# Varying an antibody Fv against an archaeal proteasome beta subunit

The starting design was an antibody Fv whose heavy and light chains sat against a largely helical face of an archaeal proteasome subunit beta. The structures and outcomes described here are a model's predictions, plausible but never checked by measurement.

Target sequence: MEEQSKKGTTTVGIKVKEGIVLAADKRASMGYLVSNSNAEKIHFIDESTAMTFAGSVADSQMLLRFLKSQLELYKLKKGKKAGANAITTLLSHFLFSNGHSFSPFMIQFIVGGADEDGFRLFSLDMLGSKMEEDKFTSTGSGSPVAFGVLEEGFKDDMNLSEAQKLAVHAIKAAIKRDMPTGDGIDVIIIDKDGAKKIDKKKIQSLMD

Starting design: VH: QITLKESGPTLVKPTQTLTLTCTFSGFKNEEIFHVDSWIRQPPGKALEWLASISQYGYKAYNPSLKSRLTVTKDTSKNQVVLTMTNMDPVDTATYYCARAEFFDFGYWGQGTLVTVSS VL: DIQMTQSPSSLSTSVGDRVTITCRASQDIGKFLAWYQQKPGKAPKLLIYDADKLESGVASRFSGSGSGTDFTFTISSLQPEDVATYFCQQPDKFPFTFGQGTKLEIK

Computed backbone of the complex, before any changes:
Amino acid sequence: MEEQSKKGTTTVGIKVKEGIVLAADKRASMGYLVSNSNAEKIHFIDESTAMTFAGSVADSQMLLRFLKSQLELYKLKKGKKAGANAITTLLSHFLFSNGHSFSPFMIQFIVGGADEDGFRLFSLDMLGSKMEEDKFTSTGSGSPVAFGVLEEGFKDDMNLSEAQKLAVHAIKAAIKRDMPTGDGIDVIIIDKDGAKKIDKKKIQSLMD
Amino acid sequence: QITLKESGPTLVKPTQTLTLTCTFSGFKNEEIFHVDSWIRQPPGKALEWLASISQYGYKAYNPSLKSRLTVTKDTSKNQVVLTMTNMDPVDTATYYCARAEFFDFGYWGQGTLVTVSS
Amino acid sequence: DIQMTQSPSSLSTSVGDRVTITCRASQDIGKFLAWYQQKPGKAPKLLIYDADKLESGVASRFSGSGSGTDFTFTISSLQPEDVATYFCQQPDKFPFTFGQGTKLEIK
Repeated sequence: MEEQSKKGTTTVGIKVKEGIVLAADKRASMGYLVSNSNAEKIHFIDESTAMTFAGSVADSQMLLRFLKSQLELYKLKKGKKAGANAITTLLSHFLFSNGHSFSPFMIQFIVGGADEDGFRLFSLDMLGSKMEEDKFTSTGSGSPVAFGVLEEGFKDDMNLSEAQKLAVHAIKAAIKRDMPTGDGIDVIIIDKDGAKKIDKKKIQSLMD
Repeated sequence: QITLKESGPTLVKPTQTLTLTCTFSGFKNEEIFHVDSWIRQPPGKALEWLASISQYGYKAYNPSLKSRLTVTKDTSKNQVVLTMTNMDPVDTATYYCARAEFFDFGYWGQGTLVTVSS
Repeated sequence: DIQMTQSPSSLSTSVGDRVTITCRASQDIGKFLAWYQQKPGKAPKLLIYDADKLESGVASRFSGSGSGTDFTFTISSLQPEDVATYFCQQPDKFPFTFGQGTKLEIK
């Protein structure tokens, strides 16, 4: 018996000099503790910032709506757009306050973005724990496998093209079934020109 | 004009309960995520955080004082209230309220000196 | 709880000198660190947020740096109006915690 699309969500983030790569497996997790299959696992926050979600789709949509609203208020108050550090600090405080007040869903985040200090990569848990990552990170049920690939393949002088291939390979390795197609993986890059999604044909070519 | 104002007694006898009220005014958008806190400073000493309350009602207390502290918020009056029981002369301090909008305490009241003595 | 330890506890130096104050967190707090100035009889004033970002309206001679557990606050050229107590604070996790403060005086 194949457990109906019994899949965890696996996400990865890689930071290199030229930018950030975020990648995620698009498959729905099995069971009531995880979101349905209709949700994007990677979301643009603004033109230079994106985040991944591993966990509940409903919680991720609510959090994203809250975050975007607060970032507009931040811009009005500070007179400038929130950078990656400010975005993740706000998330951390909100999650801490709400995580202790409600029955939590297990949800993990990777945030990639650019600010005046360069390209930044962060990981967050549902209780508001936040860590800045120098090289790479992974979240979700397949993250132990993805970490193995990332640790083996990461090099300090990698370019963004090499990082995209490594990210796709890490996601591919974490998937527990037959070889996935390129339309089963999302990839976003953040470079000097902003955040952009990589098309499915390019993702497929990176899987080889 | 944005202001935070502490009000309450300036002299309290040992064992009595202190109640301080912080009144917030001039904030344009209370939807901004914020945390309101009580912070005290004994004469010549460091600041000591006492209690915080978020806009969603989560409360946090200094663990060493937790049994003596209660913080509440009345959003209809824009007030945050601190209650501290069993006051002792070592609790003599200037008591501040402060608001953190987007992380850091950018807004402070002037503080009120509370003296605990017979 | 995250303990914040400042050094030195007091400092006496001359107008025009460079001033350096350090703050150490007992846990990794990334860049979630703020610096405040408190003049005698006054409420604290926020100077630096996110370890190295200058609050609006604050003079450019003030700066901060660091990440993880070790942080530095710098006044590049001390002015007479900078006589105050300076303290760090972590806004990363509840309970929010403060450094003990550094009293800055002019010789």

Residues are numbered sequentially along each chain, not by an antibody scheme.

Heavy F33, F102 and F103 gathered around target L90, while heavy I32 lay against target L73 and heavy Y56 against target F94. The backbones of heavy E31 and F33 hydrogen-bonded to target Q70, and heavy E101 formed a salt bridge with target K77. Light F32 and F94 met target T89 and F96, respectively. This was the first working design.

## Heavy F103→N

Changing heavy F103 to asparagine made predicted binding weaker. In CDR-H3, the phenylalanine had covered target A86, T89 and L90, a largely nonpolar patch that a small amide would probably suit poorly. The variant could not be placed reliably on the target, so its contacts were unknown. F103 stayed.

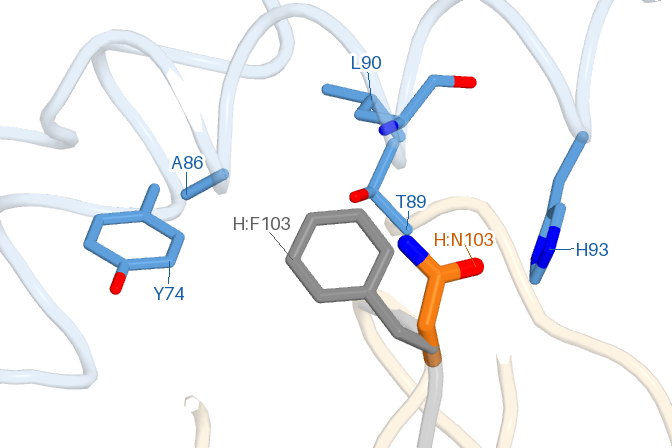
Heavy F103→N, with the old side chain in gray, the new one in orange, and target residues including A86, T89 and L90 in blue. Only one of the repeated predictions is pictured each time, with dashes for its possible hydrogen bonds; the text goes by what most predictions agree on, which may be fewer bonds.

## Heavy Y107→T

With heavy Y107→T, predicted binding was about the same. The CDR-H3 tyrosine had hydrogen-bonded to target K77, whereas threonine made no lasting contact. Elsewhere, heavy F33 gained packing with target Q70 and heavy Y56 with target F66, while heavy Y58 traded target F96 for N98. Either the hydrogen bond was worth little or these shifts offset its loss. The change was not kept.

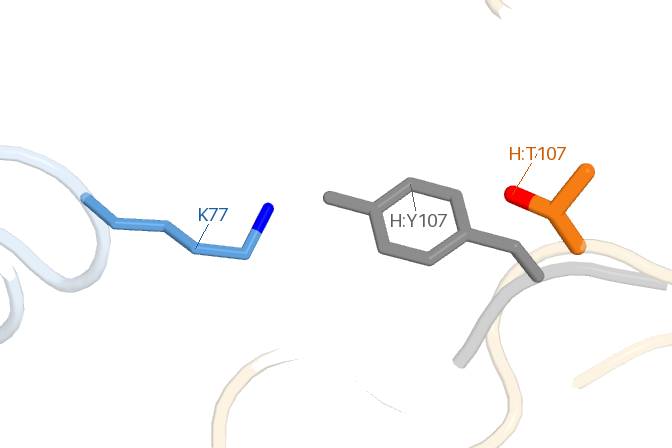
Heavy Y107→T beside target K77.

## Light G30→D

Predicted binding was stronger after light G30→D. This CDR-L1 glycine had had no regular partner. Aspartate lay against target N85, hydrogen-bonded to it and formed a salt bridge with target R120. Those gains apparently outweighed the nearby negative charge of target E132. Light D52 also lost an unfavorable approach to target D117, although heavy F103 lost contact with target A86. This variant became the working design.

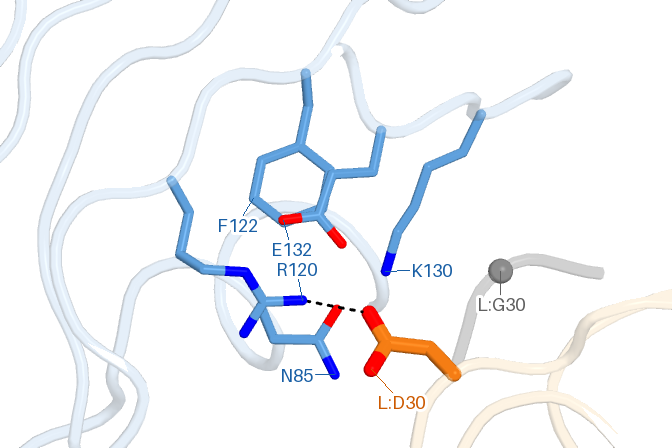
Light G30→D with target N85, R120 and E132.

## Heavy I32→Q

Heavy I32→Q gave much weaker predicted binding. The CDR-H1 isoleucine had rested against target L73, a pairing of hydrocarbon side chains that shields both from water. Burying glutamine's amide there would probably be costly, though the model offered no dependable arrangement in which to check this. The working design kept I32.

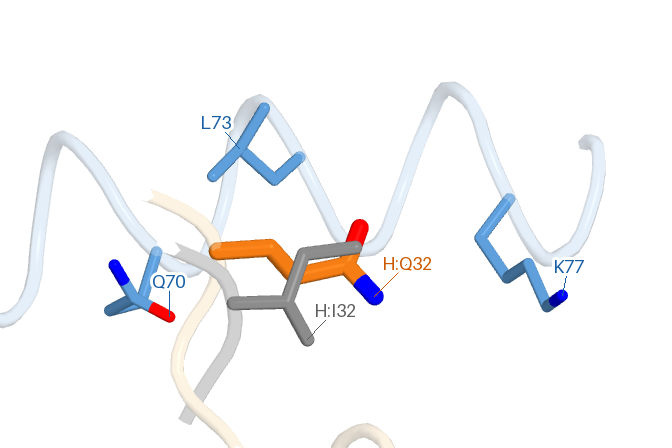
Heavy I32→Q near target Q70, L73 and K77.

## Heavy N29→M and S54→D

Together, heavy N29→M and S54→D made predicted binding stronger. In CDR-H1, N29 had made no persistent contact, and methionine only grazed target L73. In CDR-H2, serine and aspartate alike just brushed target S97. Such faint contacts did not explain the result, and neither change could be credited alone. Both were carried forward.

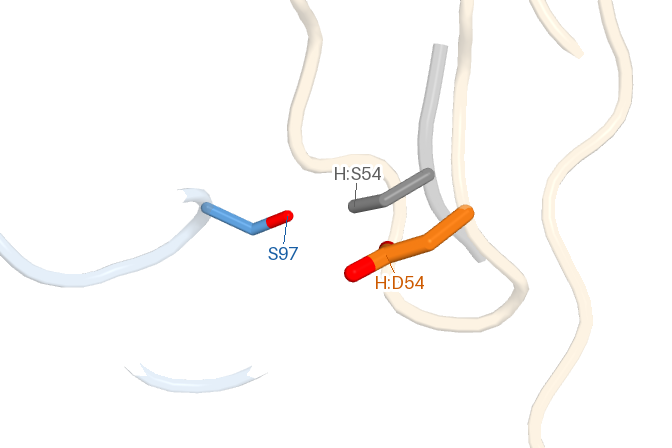
Heavy S54→D next to target S97.

## Light F32→Y and F94→L

The variant combining light F32→Y and F94→L was predicted to bind more weakly. In CDR-L1, tyrosine stayed against target N85 and added a hydrogen bond to it, but gave up target T89. In CDR-L3, leucine lost the contact that phenylalanine had made with target F96. Heavy F33 also came away from target F94. Reduced nonpolar packing was a plausible cause, but the two changes could not be separated. Neither was kept.

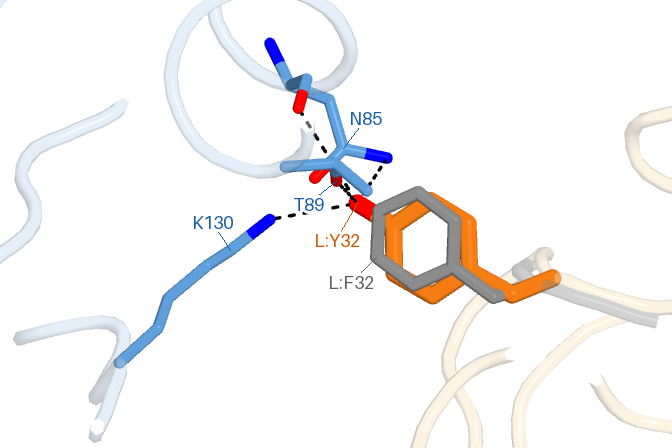
Light F32→Y with target N85, T89 and K130.

## Heavy Y58→G

Predicted binding became much stronger with heavy Y58→G. The CDR-H2 tyrosine had leaned on target S97; glycine instead made a backbone hydrogen bond to target N98. Heavy D54 now hydrogen-bonded to N98 too, and heavy A60 settled against target F96. Farther off, light D30 was no longer close to the like charge of target E132, and light K31 lost its salt bridges to target E116 and D117.

Glycine has no side chain and allows unusual backbone angles, so it may have let the loop fit more closely. Removing a side chain can help through what its neighbors then reach. G58 joined the working design.

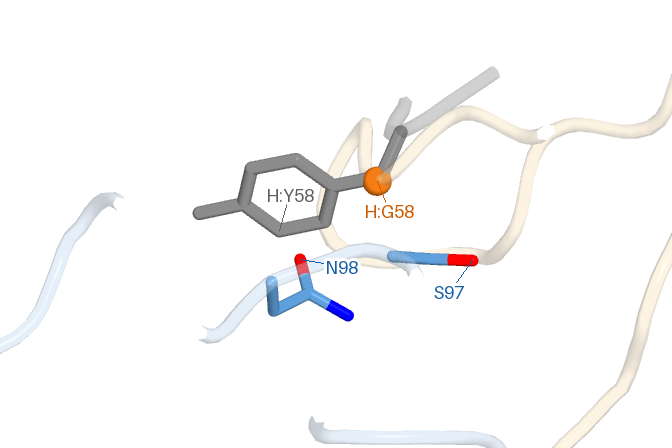
Heavy Y58→G alongside target S97 and N98.

## Light F32→H

Light F32→H left predicted binding essentially unchanged. Phenylalanine had lain across target N85, A86 and T89. Histidine hydrogen-bonded to N85 and T89 but packed only against T89. Polar groups must give up bonds to water when they bond across an interface, so the new interactions may merely have repaid the lost packing. F32 was retained.

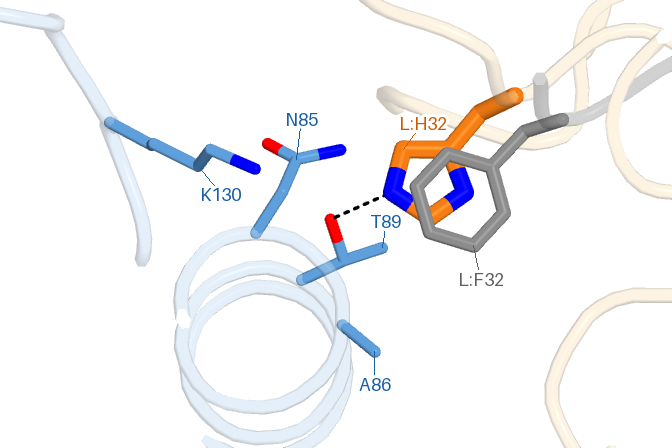
Light F32→H with target N85, A86 and T89.

## Light F96→T

Replacing light F96 with threonine weakened predicted binding. The CDR-L3 ring had sat against target H93, while threonine found no stable partner. The backbone hydrogen bond from light D92 to target H93 disappeared as well, suggesting that the ring helped hold the loop against that histidine. The change was dropped.

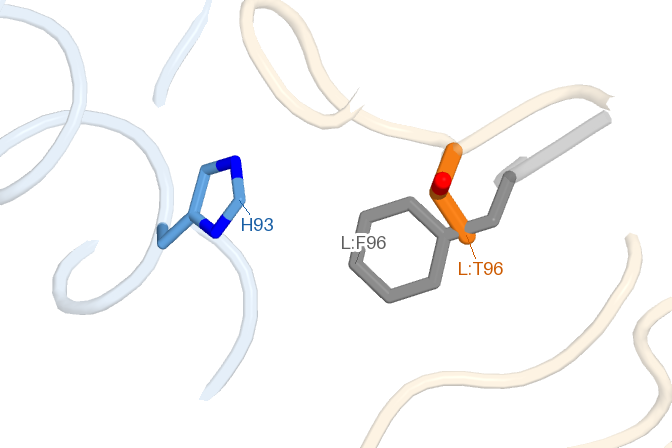
Light F96→T beside target H93.

## Heavy E101→D and F102→Q

Heavy E101→D and F102→Q, made together in CDR-H3, left predicted binding much weaker. E101 had formed a salt bridge with target K77, and F102 had nestled among target Q70, L73, Y74, K77 and L90. Aspartate keeps the charge but shortens its reach, and glutamine replaces a broad hydrophobic ring with a polar group. Either could have been responsible, and no trustworthy structure emerged to help decide. The working design kept both original residues.

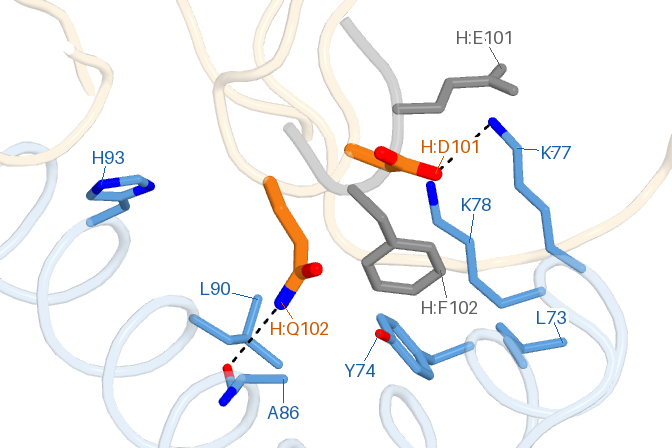
Heavy E101→D and F102→Q among target residues including L73, Y74, K77 and L90.

## Heavy Y56→L

Predicted binding was weaker with heavy Y56→L. The CDR-H2 tyrosine had spanned target F66 and F94, but leucine reached only F94, and heavy F33 lost its contact with target H93. Hydrophobic character alone seemed insufficient: bridging the two target rings probably took the breadth of an aromatic side chain. Y56 stayed.

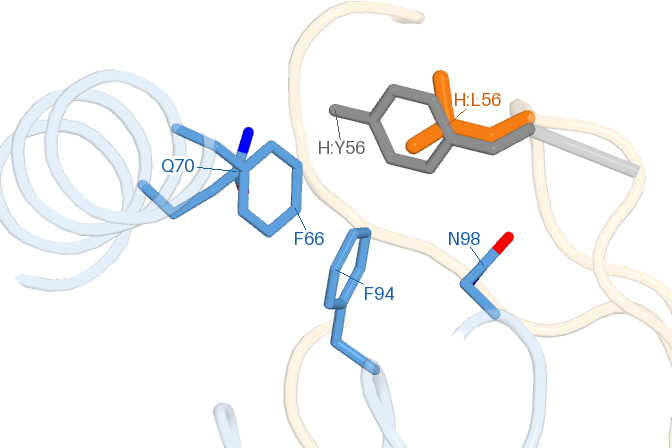
Heavy Y56→L with target F66 and F94.

## Heavy Y56→R

Heavy Y56→R made predicted binding much weaker than that of the working design. Like leucine, arginine kept target F94 and lost F66. This time the backbone hydrogen bond from heavy G58 to target N98 also went. That loss, together with the cost of placing a charge on a nonpolar patch, may explain the larger drop. Tyrosine was again retained.

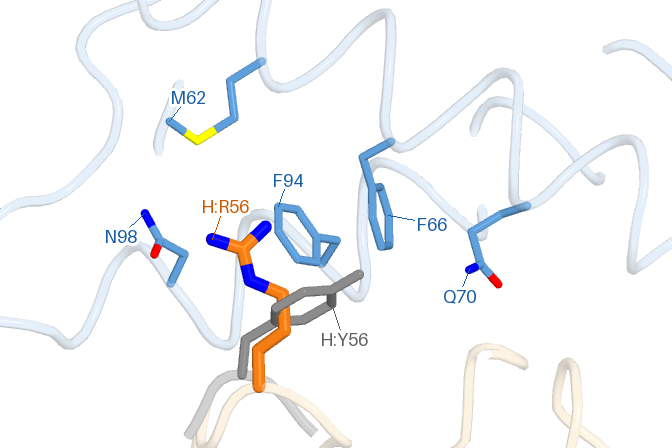
Heavy Y56→R with target F66, F94 and N98.

## Heavy V35→K

Changing heavy V35 to lysine strengthened predicted binding. The short CDR-H1 valine had not engaged the target consistently, whereas lysine hydrogen-bonded to target H93. Heavy K59 also gained a backbone hydrogen bond to target S97, although heavy F102 lost contact with target L90. Lysine's length probably let it bring a donor to a histidine beyond valine's reach. K35 entered the working design.

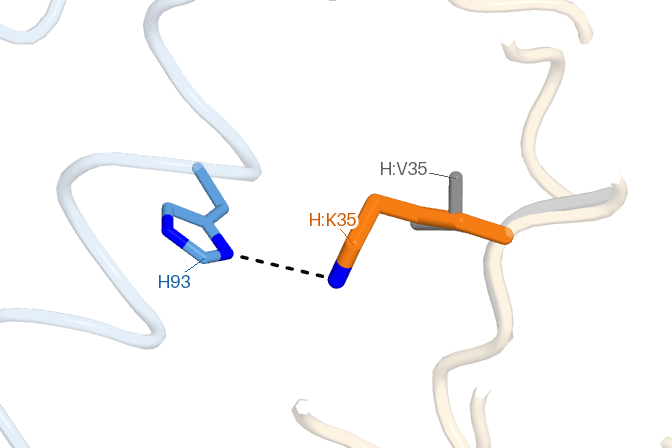
Heavy V35→K next to target H93.

## Light D92→L

Light D92→L made no appreciable difference to predicted binding. This CDR-L3 position hydrogen-bonded to target H93 through its backbone, and the bond survived the exchange of side chains. Leucine added contact with target T89 while light D30 lost packing against target N85, perhaps an even trade. D92 remained.

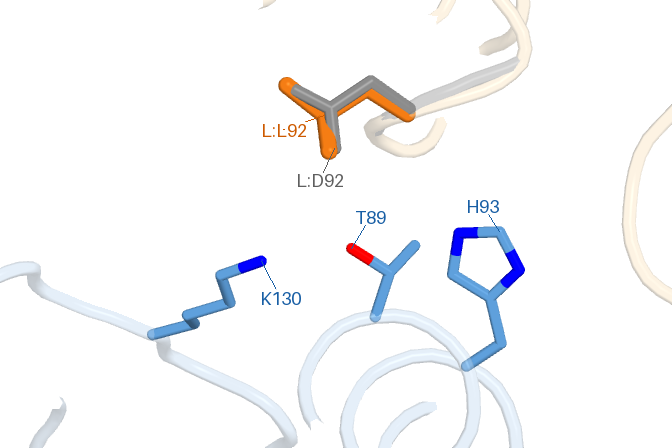
Light D92→L near target T89, H93 and K130.

## Heavy F33→Y

Predicted binding held about level with heavy F33→Y. In CDR-H1, tyrosine preserved the contacts with target F66, Q70, L90 and F94, including the backbone hydrogen bond to Q70. It lost target H93, and heavy K59 lost its bond to target S97. The shared aromatic ring appeared to do most of the work, with no net benefit from the hydroxyl. The change was not adopted.

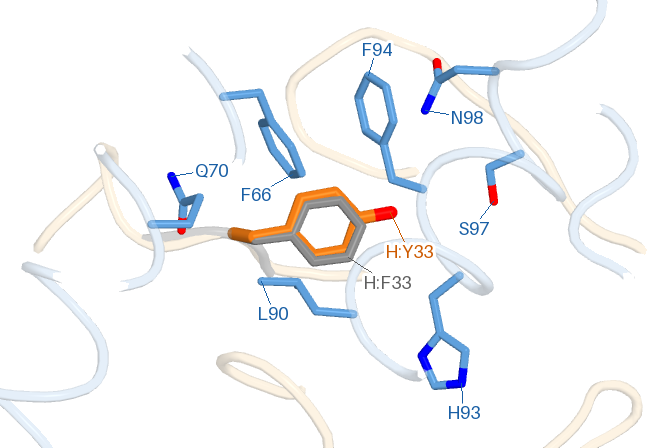
Heavy F33→Y among target F66, Q70, L90, H93 and F94.

## The final design

The best design overall carried light G30→D and heavy N29→M, V35→K, S54→D and Y58→G. Its predicted binding was much stronger than the starting design's, and its interface was modelled with confidence.

Final design: VH: QITLKESGPTLVKPTQTLTLTCTFSGFKMEEIFHKDSWIRQPPGKALEWLASIDQYGGKAYNPSLKSRLTVTKDTSKNQVVLTMTNMDPVDTATYYCARAEFFDFGYWGQGTLVTVSS VL: DIQMTQSPSSLSTSVGDRVTITCRASQDIDKFLAWYQQKPGKAPKLLIYDADKLESGVASRFSGSGSGTDFTFTISSLQPEDVATYFCQQPDKFPFTFGQGTKLEIK

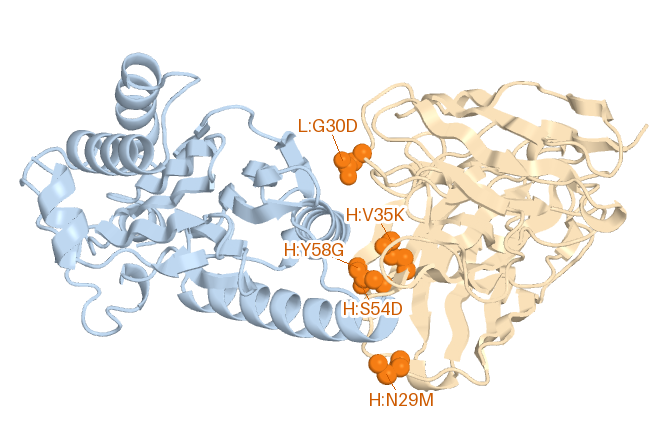
The whole final complex, with the target in pale blue, the binder in pale orange and the side chains that differ from the start as orange spheres.

## What this target wants from a binder

The predictions favored a hydrophobic, largely aromatic core: heavy I32 against target L73, heavy F33 or a tyrosine among target F66, L90 and F94, and heavy Y56 across target F66 and F94. Heavy F102 covered target L73 and Y74, beside the salt bridge from heavy E101 to target K77. Heavy F103 covered target A86, T89 and L90, and light F94 and F96 both met target H93.

Around that core, they favored polar groups within reach of a partner: aspartate at light 30 for target N85 and R120, and lysine at heavy 35 for target H93. Glycine at heavy 58, with aspartate already at heavy 54, suited target N98. Heavy 107, light 32 and light 92 each tolerated a substitution without gain.

The predictions argued against polar replacements at heavy 32, heavy 103 and light 96, leucine or arginine at heavy 56, and the bulk of tyrosine at heavy 58. Heavy E101→D with F102→Q, and light F32→Y with F94→L, were disfavored as pairs, with each change's share unresolved.